Interviewer: The target is an EthD domain-containing protein, with this sequence: MTVSYFALYQTPDDPADFEEKYFGTHVPLVEKTPGLVENRVHRVIRQFVGKPAYHLIAELVFTSPEAMKAAFASPEWAASGENLQQWGGMELVTMFSAEPHGPGPTPG

The starting binder is this nanobody: EVQLVESGGGLVQPGRSLTLSCAASGFTFTEYVMGWYRQAPGKQRELVAAIGDSSTYYADSVKGRFTISRDNAKNSIYLQMNSLRPEDTALYYCAAFDGELFSSYWGQGTQVTVSS

Predicted structure:
Amino acid sequence: MTVSYFALYQTPDDPADFEEKYFGTHVPLVEKTPGLVENRVHRVIRQFVGKPAYHLIAELVFTSPEAMKAAFASPEWAASGENLQQWGGMELVTMFSAEPHGPGPTPG
Amino acid sequence: EVQLVESGGGLVQPGRSLTLSCAASGFTFTEYVMGWYRQAPGKQRELVAAIGDSSTYYADSVKGRFTISRDNAKNSIYLQMNSLRPEDTALYYCAAFDGELFSSYWGQGTQVTVSS
């Protein structure tokens, strides 16, 4: 069962600068994380309801909760966190893990 | 209750070596990525080296000169710093990185000054 780690970034004061730092420096470090299956990054097109306002959502997919926990204990993960701290992305982020859930098989 | 106590800093001449030590307590040592950070006056704090269970990370500026090591029996990490340069002058912090909280516990720091 796959699990995902989500990072939700609130709208920054300077979105262009944020994206330069995020895609130019942060993403390459995140992609070195051991056990990472896929890095899915979404730019928010429109937020219909809810607070706070979000700009970008990252989903990091792992094969299992154990794989994700091992990734958290890696120096590569620590390096990605340091990068986020250095340019201020940490001030904007909410992070959590989640597992996929479905209603079950759809009748044909 | 978490304590990280650095030692081994000092004044050294360029080209010399120094070993930093960090003794940790108050948490399950083997579950954390341990690391050394440094901060020079007027500069941002930067990750120098980190060590997990079976792998290490080094900043490009120190690769080949610095070696991080870990002694789980003593709840300690070390930083062997060879071929020291004036730009290595900084306050060096021991840190325990909690990957789930995406944050670190920090020591008080030990000063390394590289000057002729």
């Amino acid at each position: 069962m796959t699990v995902s780690y989500f990072a939700l970034y609130q709208t920054p004061d300077d979105p262009a600068d944020f994206e330069e730092k995020y895609f130019g420096t942060h993403v390459p470090l995140v992609e070195k994380t051991p056990g990472l299956v896929e890095n899915r990054v979404h730019r928010v097109i429109r937020q219909f309801v809810g607070k706070p306002a979000y700009h970008l959502i990252a989903e990091l997919v792992f094969t299992s909760p154990e794989a994700m926990k091992a990734a958290f204990a890696s120096p590569e993960w620590a390096a990605s966190g340091e990068n986020l701290q250095q340019w201020g992305g940490m001030e904007l982020v909410t992070m959590f893990s989640a597992e996929p859930h479905g209603p079950g098989p759809t009748p044909g | 209750e978490v304590q990280l106590v650095e030692s081994g800093g000092g004044l050294v001449q360029p080209g010399r070596s120094l070993t930093l030590s960090c003794a940790a307590s108050g948490f399950t040592f083997t579950e954390y990525v341990m690391g050394w950070y440094r901060q020079a006056p007027g500069k941002q704090r930067e990750l120098v080296a980190a060590i997990g269970d079976s792998s290490t990370y080094y900043a490009d500026s120190v690769k080949g000169r610095f070696t991080i090591s870990r002694d789980n029996a003593k709840n300690s990490i070390y930083l062997q710093m060879n071929s020291l340069r004036p730009e290595d002058t900084a306050l060096y912090y021991c840190a325990a990185f909690d990957g789930e909280l995406f944050s670190s516990y920090w020591g008080q720091g030990t000063q390394v000054t590289v000057s002729s």

All structures and binding outcomes here are predictions, untested by experiment.

Numbering each chain sequentially, what does the binder replacement Y57M do?

Designer: It is predicted to bind better and becomes the incumbent. In CDR2, tyrosine rests against target P75 and A79, while methionine keeps both and adds E76, perhaps because a flexible chain follows this helix more closely. Binder F97 and W106 pick up target G81 and E82, respectively, although binder Q44 loses its hydrogen bond to the target's Q86 backbone and binder L47 leaves A79.

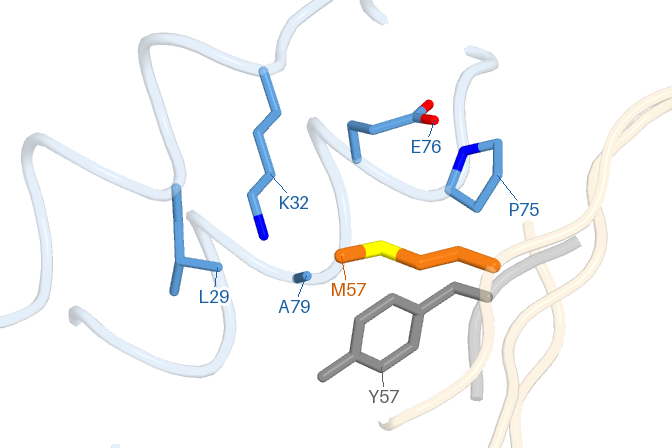
Y57M near target P75, E76 and A79, with the old side chain gray, the new one orange and target residues blue. Throughout, dashed lines are the polar contacts of just the one model drawn; the text follows the consensus of the predictions, so the two can differ.

Interviewer: What about E100Y in CDR3?

Designer: Predicted binding is about the same, so the incumbent stays. Glutamate and tyrosine both lie against target F72, and pairing two aromatic rings brings no evident advantage.

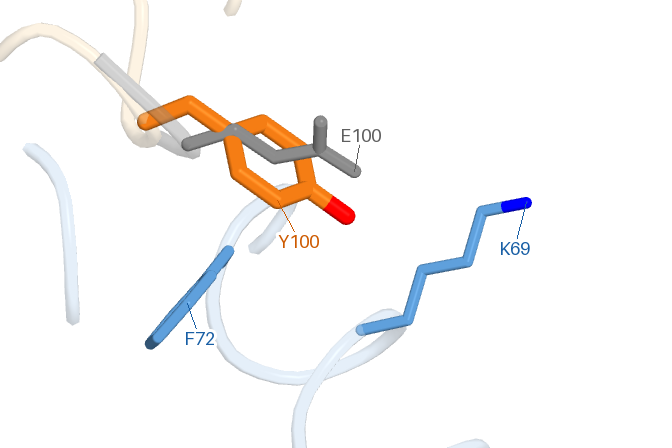
E100Y beside target K69 and F72.

Interviewer: How does A50M+S55P+E100W fare?

Designer: This mutant is predicted to bind far worse. Binder A50 and S55 sit against target P75, and binder E100 against target F72, but the mutant cannot be placed reliably. Added bulk or proline's backbone restriction could be responsible.

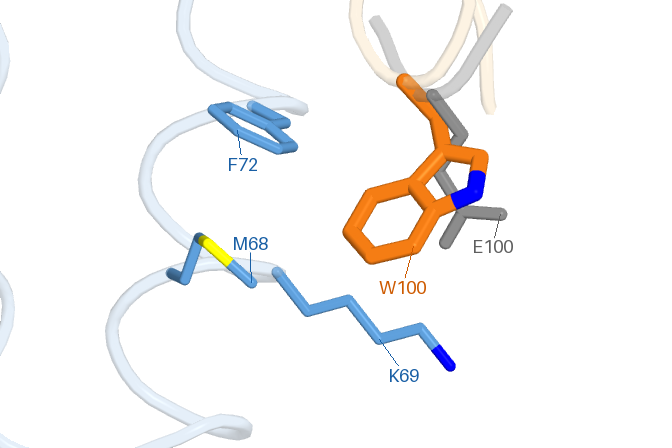
E100W with target M68, K69 and F72.

Interviewer: And M57Y+G99S+S104A?

Designer: It is predicted to bind much worse, with no dependable bound arrangement. In the incumbent, M57 covers target P75, E76 and A79, G99 makes a backbone hydrogen bond to target W77, and S104 grazes target E82. Serine might disturb a loop shape that needs glycine, but its effect is not isolated.

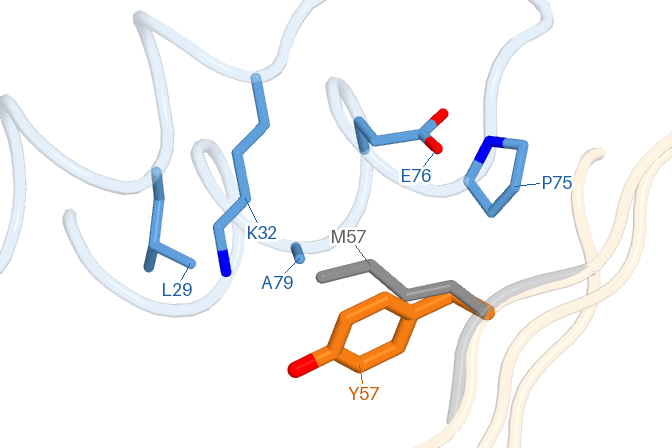
M57Y, laid onto the earlier design's pose, near target P75, E76 and A79.

Interviewer: What happens with V33W in CDR1?

Designer: Predicted binding is far worse. Valine fits against target A73, S74, P75 and A78, whereas the tryptophan mutant has no convincing placement. The large ring probably lacks room there.

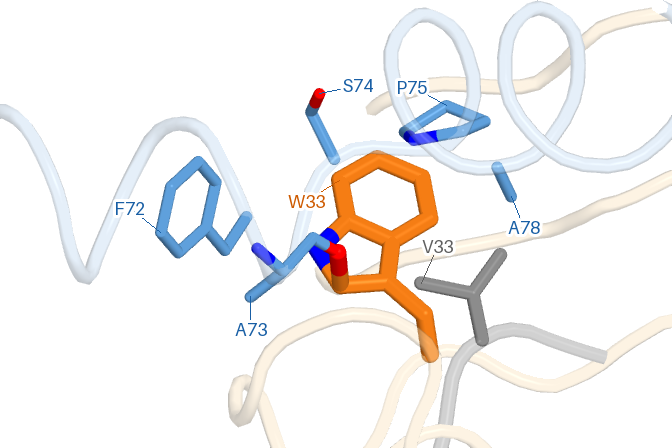
V33W beside target A73, S74, P75 and A78.

Interviewer: What does V33M+A50N+G99L give?

Designer: A mutant predicted to bind far worse, whose position on the target is uncertain. It enlarges two small binder residues next to target P75, as well as the glycine bonded to target W77. Crowding is plausible at any of them.

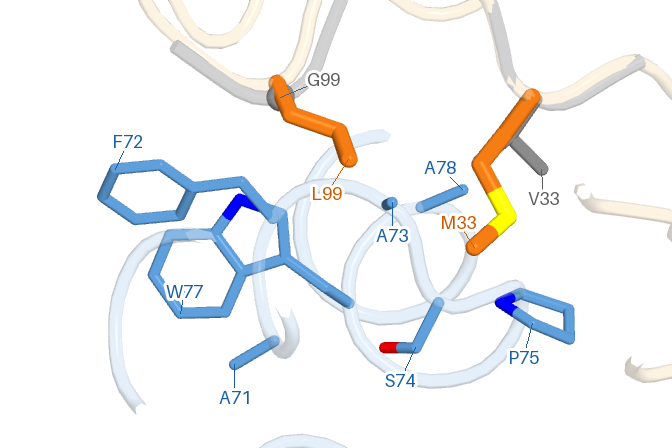
V33M and G99L, laid onto the earlier design's pose, near target A73, P75 and W77.

Interviewer: How about T30S+Y32H+M57Y?

Designer: That is also predicted to bind much worse. CDR1 positions 30 and 32 make no lasting target contact before or after. The restored tyrosine keeps target P75 and A79 but gives up E76, which may contribute, though the contacts do not explain so large a drop.

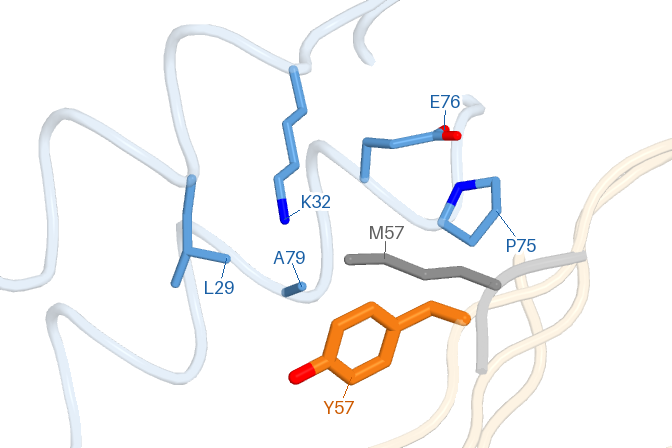
M57Y alongside target P75, E76 and A79.

Interviewer: What is the effect of G52P in CDR2?

Designer: With proline, the nanobody is predicted to bind far worse. Glycine only brushes target A73 and P75, yet the mutant has no trustworthy pose. Proline may force a backbone shape that this loop cannot accommodate.

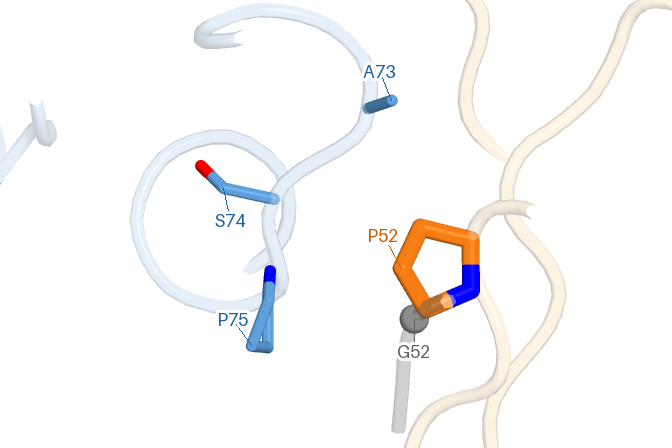
G52P near target A73, S74 and P75.

Interviewer: And V33Y+G52F+F102W?

Designer: Predicted binding is far worse, and the complex is poorly defined. Binder V33 and G52 face target A73 and P75, while F102 in CDR3 nestles among target W77, G81, L84, M90 and M95. All three grow, so overfilling seems likely, though where is unclear.

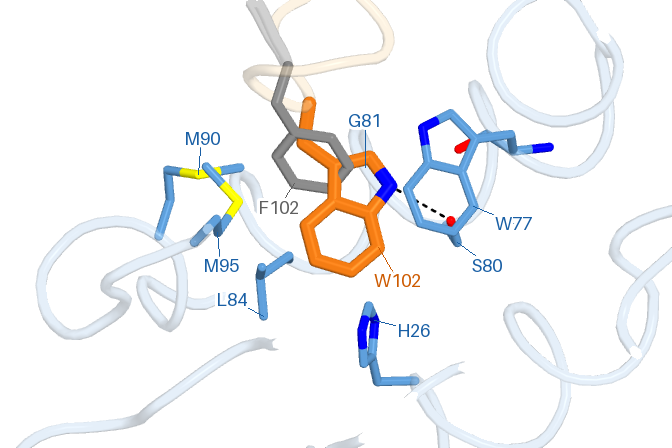
F102W among target W77, G81, L84, M90 and M95.

Interviewer: Where does G52E+D53A+T56N land?

Designer: It is predicted to bind much worse. The original CDR2 residues only skim target A73 or P75, and the mutant yields no reliable contacts to compare. Altered loop shape or charge placement may matter more than those light touches.

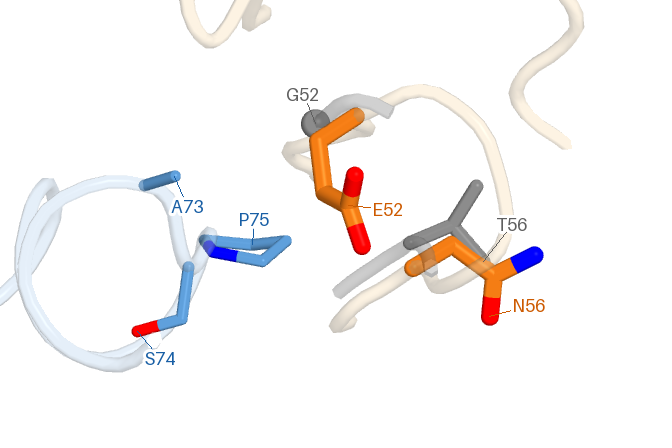
G52E and T56N near target A73, S74 and P75.

Interviewer: What does S55F do?

Designer: The phenylalanine mutant is predicted to bind far worse. Serine's contact with target P75 gives way to an uncertain pose. A rigid, nonpolar ring may be ill suited to a spot beside the target's acidic E76.

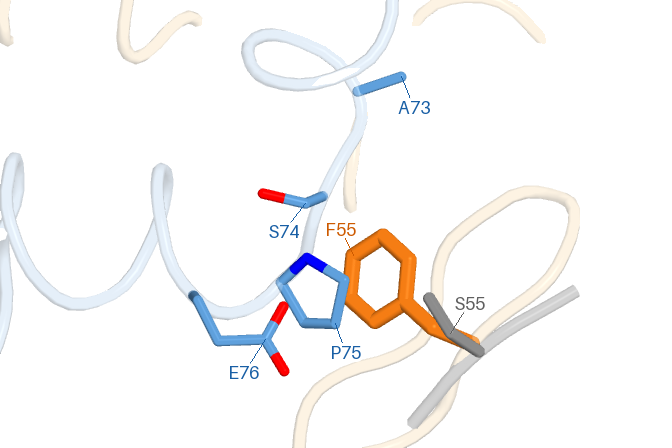
S55F, laid onto the earlier design's pose, beside target P75 and E76.

Interviewer: How does G52H compare?

Designer: It is predicted to bind about as well as the incumbent and is not kept. Histidine rests against target A73, which glycine hardly reaches. So position 52 can hold a sizeable side chain, although the closer contact earns nothing clear.

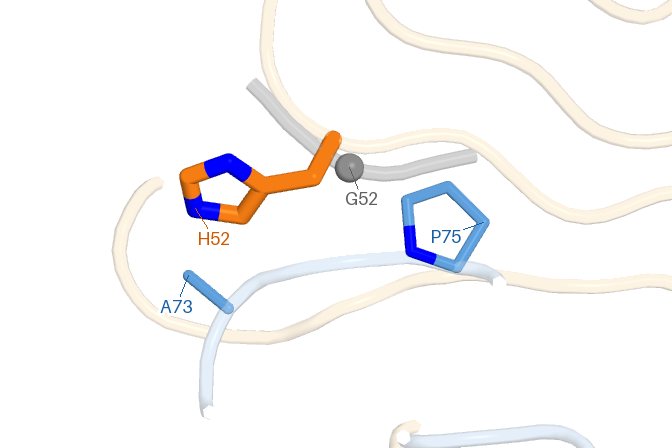
G52H with target A73 and P75.

Interviewer: And its neighbour, I51M?

Designer: Predicted binding is essentially unchanged, and isoleucine stays. Either side chain only grazes target P75, so this hydrophobic exchange alters little at the interface.

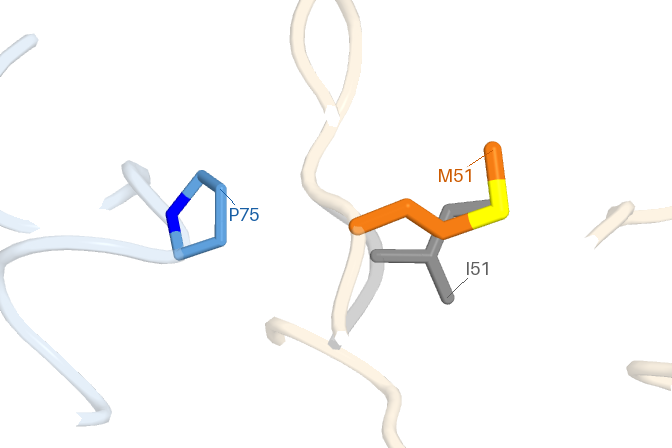
I51M near target P75.

Interviewer: What comes of F97K in CDR3?

Designer: This mutant is predicted to bind better, making Y57M+F97K the incumbent. Phenylalanine lies against target W77, A78 and G81, whereas lysine just reaches E82. Hydrogen bonds appear from binder Y37 to target E82 and from binder S55 to target E76. Meanwhile, binder R45 loses its salt bridge to E82 and its backbone hydrogen bond to target Q86, and binder A50 leaves target P75. A positive charge near E82 may help, but the gain could also come from this wider rearrangement.

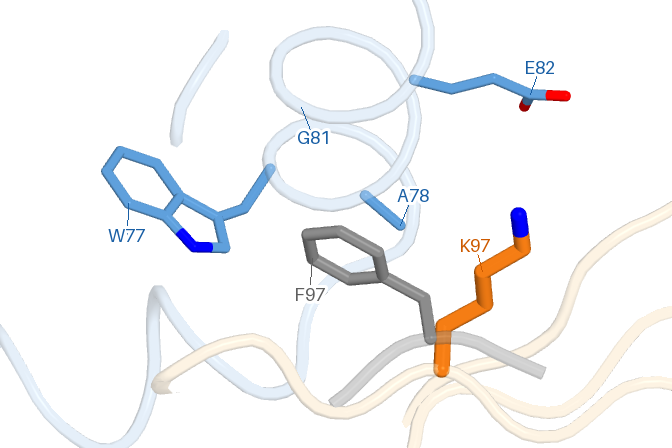
F97K beside target W77, A78, G81 and E82.

Interviewer: What about G99L alone?

Designer: It is predicted to bind far worse. Glycine's backbone bonds to target W77, and with leucine no credible pose emerges. This suggests that the loop needs glycine's small size or backbone freedom, consistent with both earlier combinations that replace it.

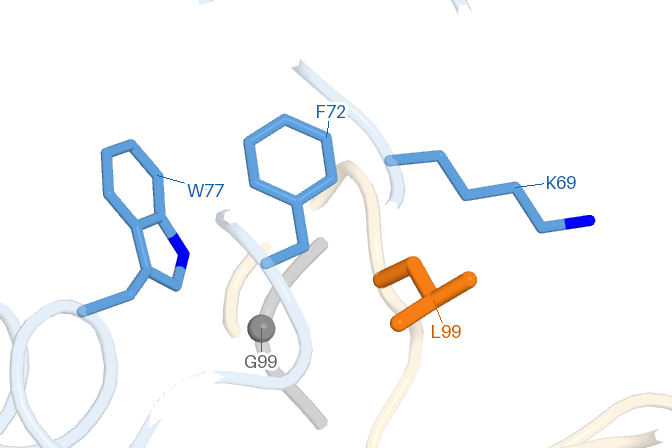
G99L near target K69, F72 and W77.

Interviewer: And G52L?

Designer: Predicted binding is much worse, with glycine's marginal contacts giving way to an unreliable placement. Since histidine is tolerated, size alone cannot explain it. Leucine's branched, nonpolar shape may fit less well than a flat, polar ring.

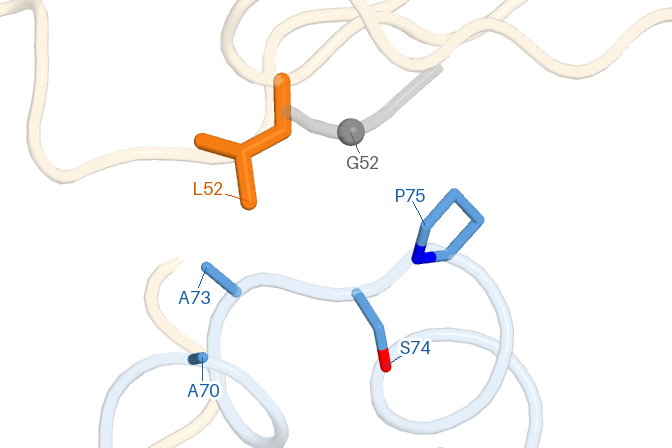
G52L alongside target A70, A73, S74 and P75.

Interviewer: How does V33A+S55R+F102R fare?

Designer: It is predicted to bind better, and all three replacements join the incumbent. Alanine keeps only target S74 from valine's contacts. Binder R55 retains target P75, reaches P34 and forms a salt bridge with E76 in place of serine's hydrogen bond.

Binder R102 preserves phenylalanine's contacts with target W77, G81, M90 and M95 and its backbone hydrogen bond to Q85, adding hydrogen bonds to S80 and the W77 backbone. Binder E31 and K97 also gain target K69 and A78, respectively. Arginine's long stem and charged tip plausibly combine packing with polar bonding, but no single replacement can take the credit.

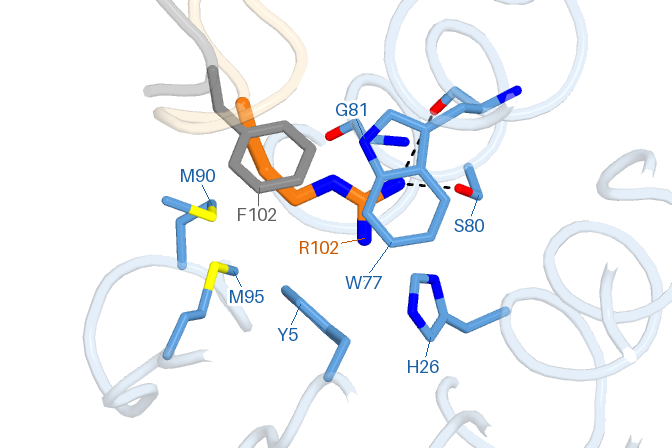
F102R among target W77, S80, G81, M90 and M95.

Interviewer: What does T56G do in CDR2?

Designer: The mutant is predicted to bind far worse, so threonine stays. Threonine only brushes target P75, but with glycine that contact fades and the binder shifts. Binder E31 loses its packing and salt bridge with target K69, and binder Y37 its hydrogen bond to target E82. New contacts from binder R45 to target Q86, and binder K97 to target G81 and E82, do not compensate. Threonine may help hold the loop in shape.

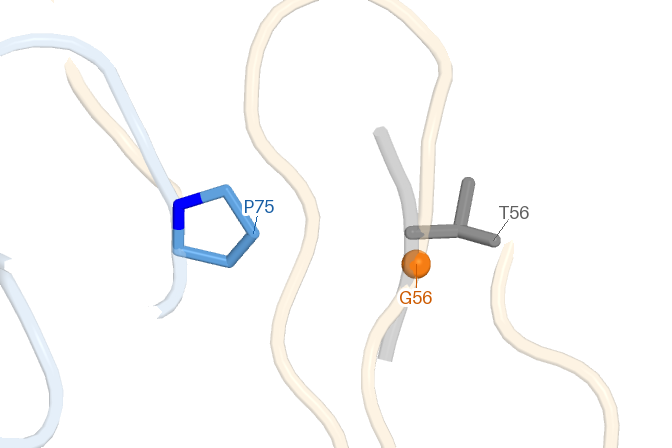
T56G near target P75.

Interviewer: Which design is best overall?

Designer: V33A+S55R+Y57M+F97K+F102R, which is predicted to bind far better than the start and has a confidently modelled interface. Its sequence is: EVQLVESGGGLVQPGRSLTLSCAASGFTFTEYAMGWYRQAPGKQRELVAAIGDSRTMYADSVKGRFTISRDNAKNSIYLQMNSLRPEDTALYYCAAKDGELRSSYWGQGTQVTVSS

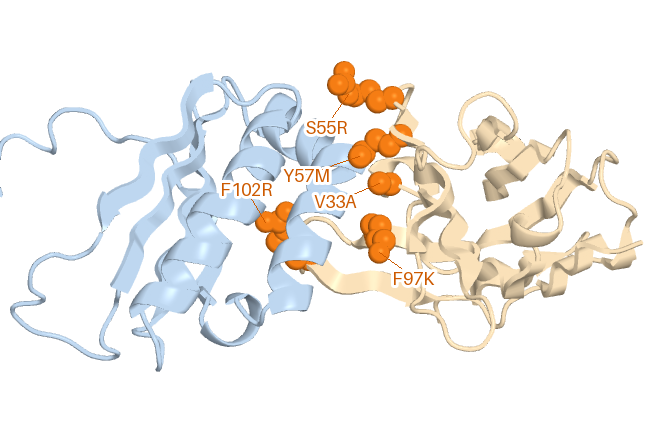
The whole final complex, with the target pale blue, the binder pale orange and side chains that differ from the start as orange spheres.

Interviewer: What does this target want from a binder?

Designer: The predictions favor packing along the target's helical surface from F72 to E82, with complementary charges around it. On the binder, that means flexible M57 over target P75, E76 and A79, positive R55 opposite target E76, positive K97 and hydrogen-bonding Y37 at target E82, and negative E31 opposite target K69.

They also favor a long side chain with a polar tip at binder position 102, reaching target W77, S80, M90 and M95, and a small one at binder position 33, though A33, R55 and R102 are supported only as a set. Binder position 100 covers target F72 with either glutamate or tyrosine.

In the binder's loops, the predictions favor keeping G99, with its backbone bond to target W77, and T56, despite its faint contact. They argue against tryptophan at 33, phenylalanine at 55, and proline or leucine at 52.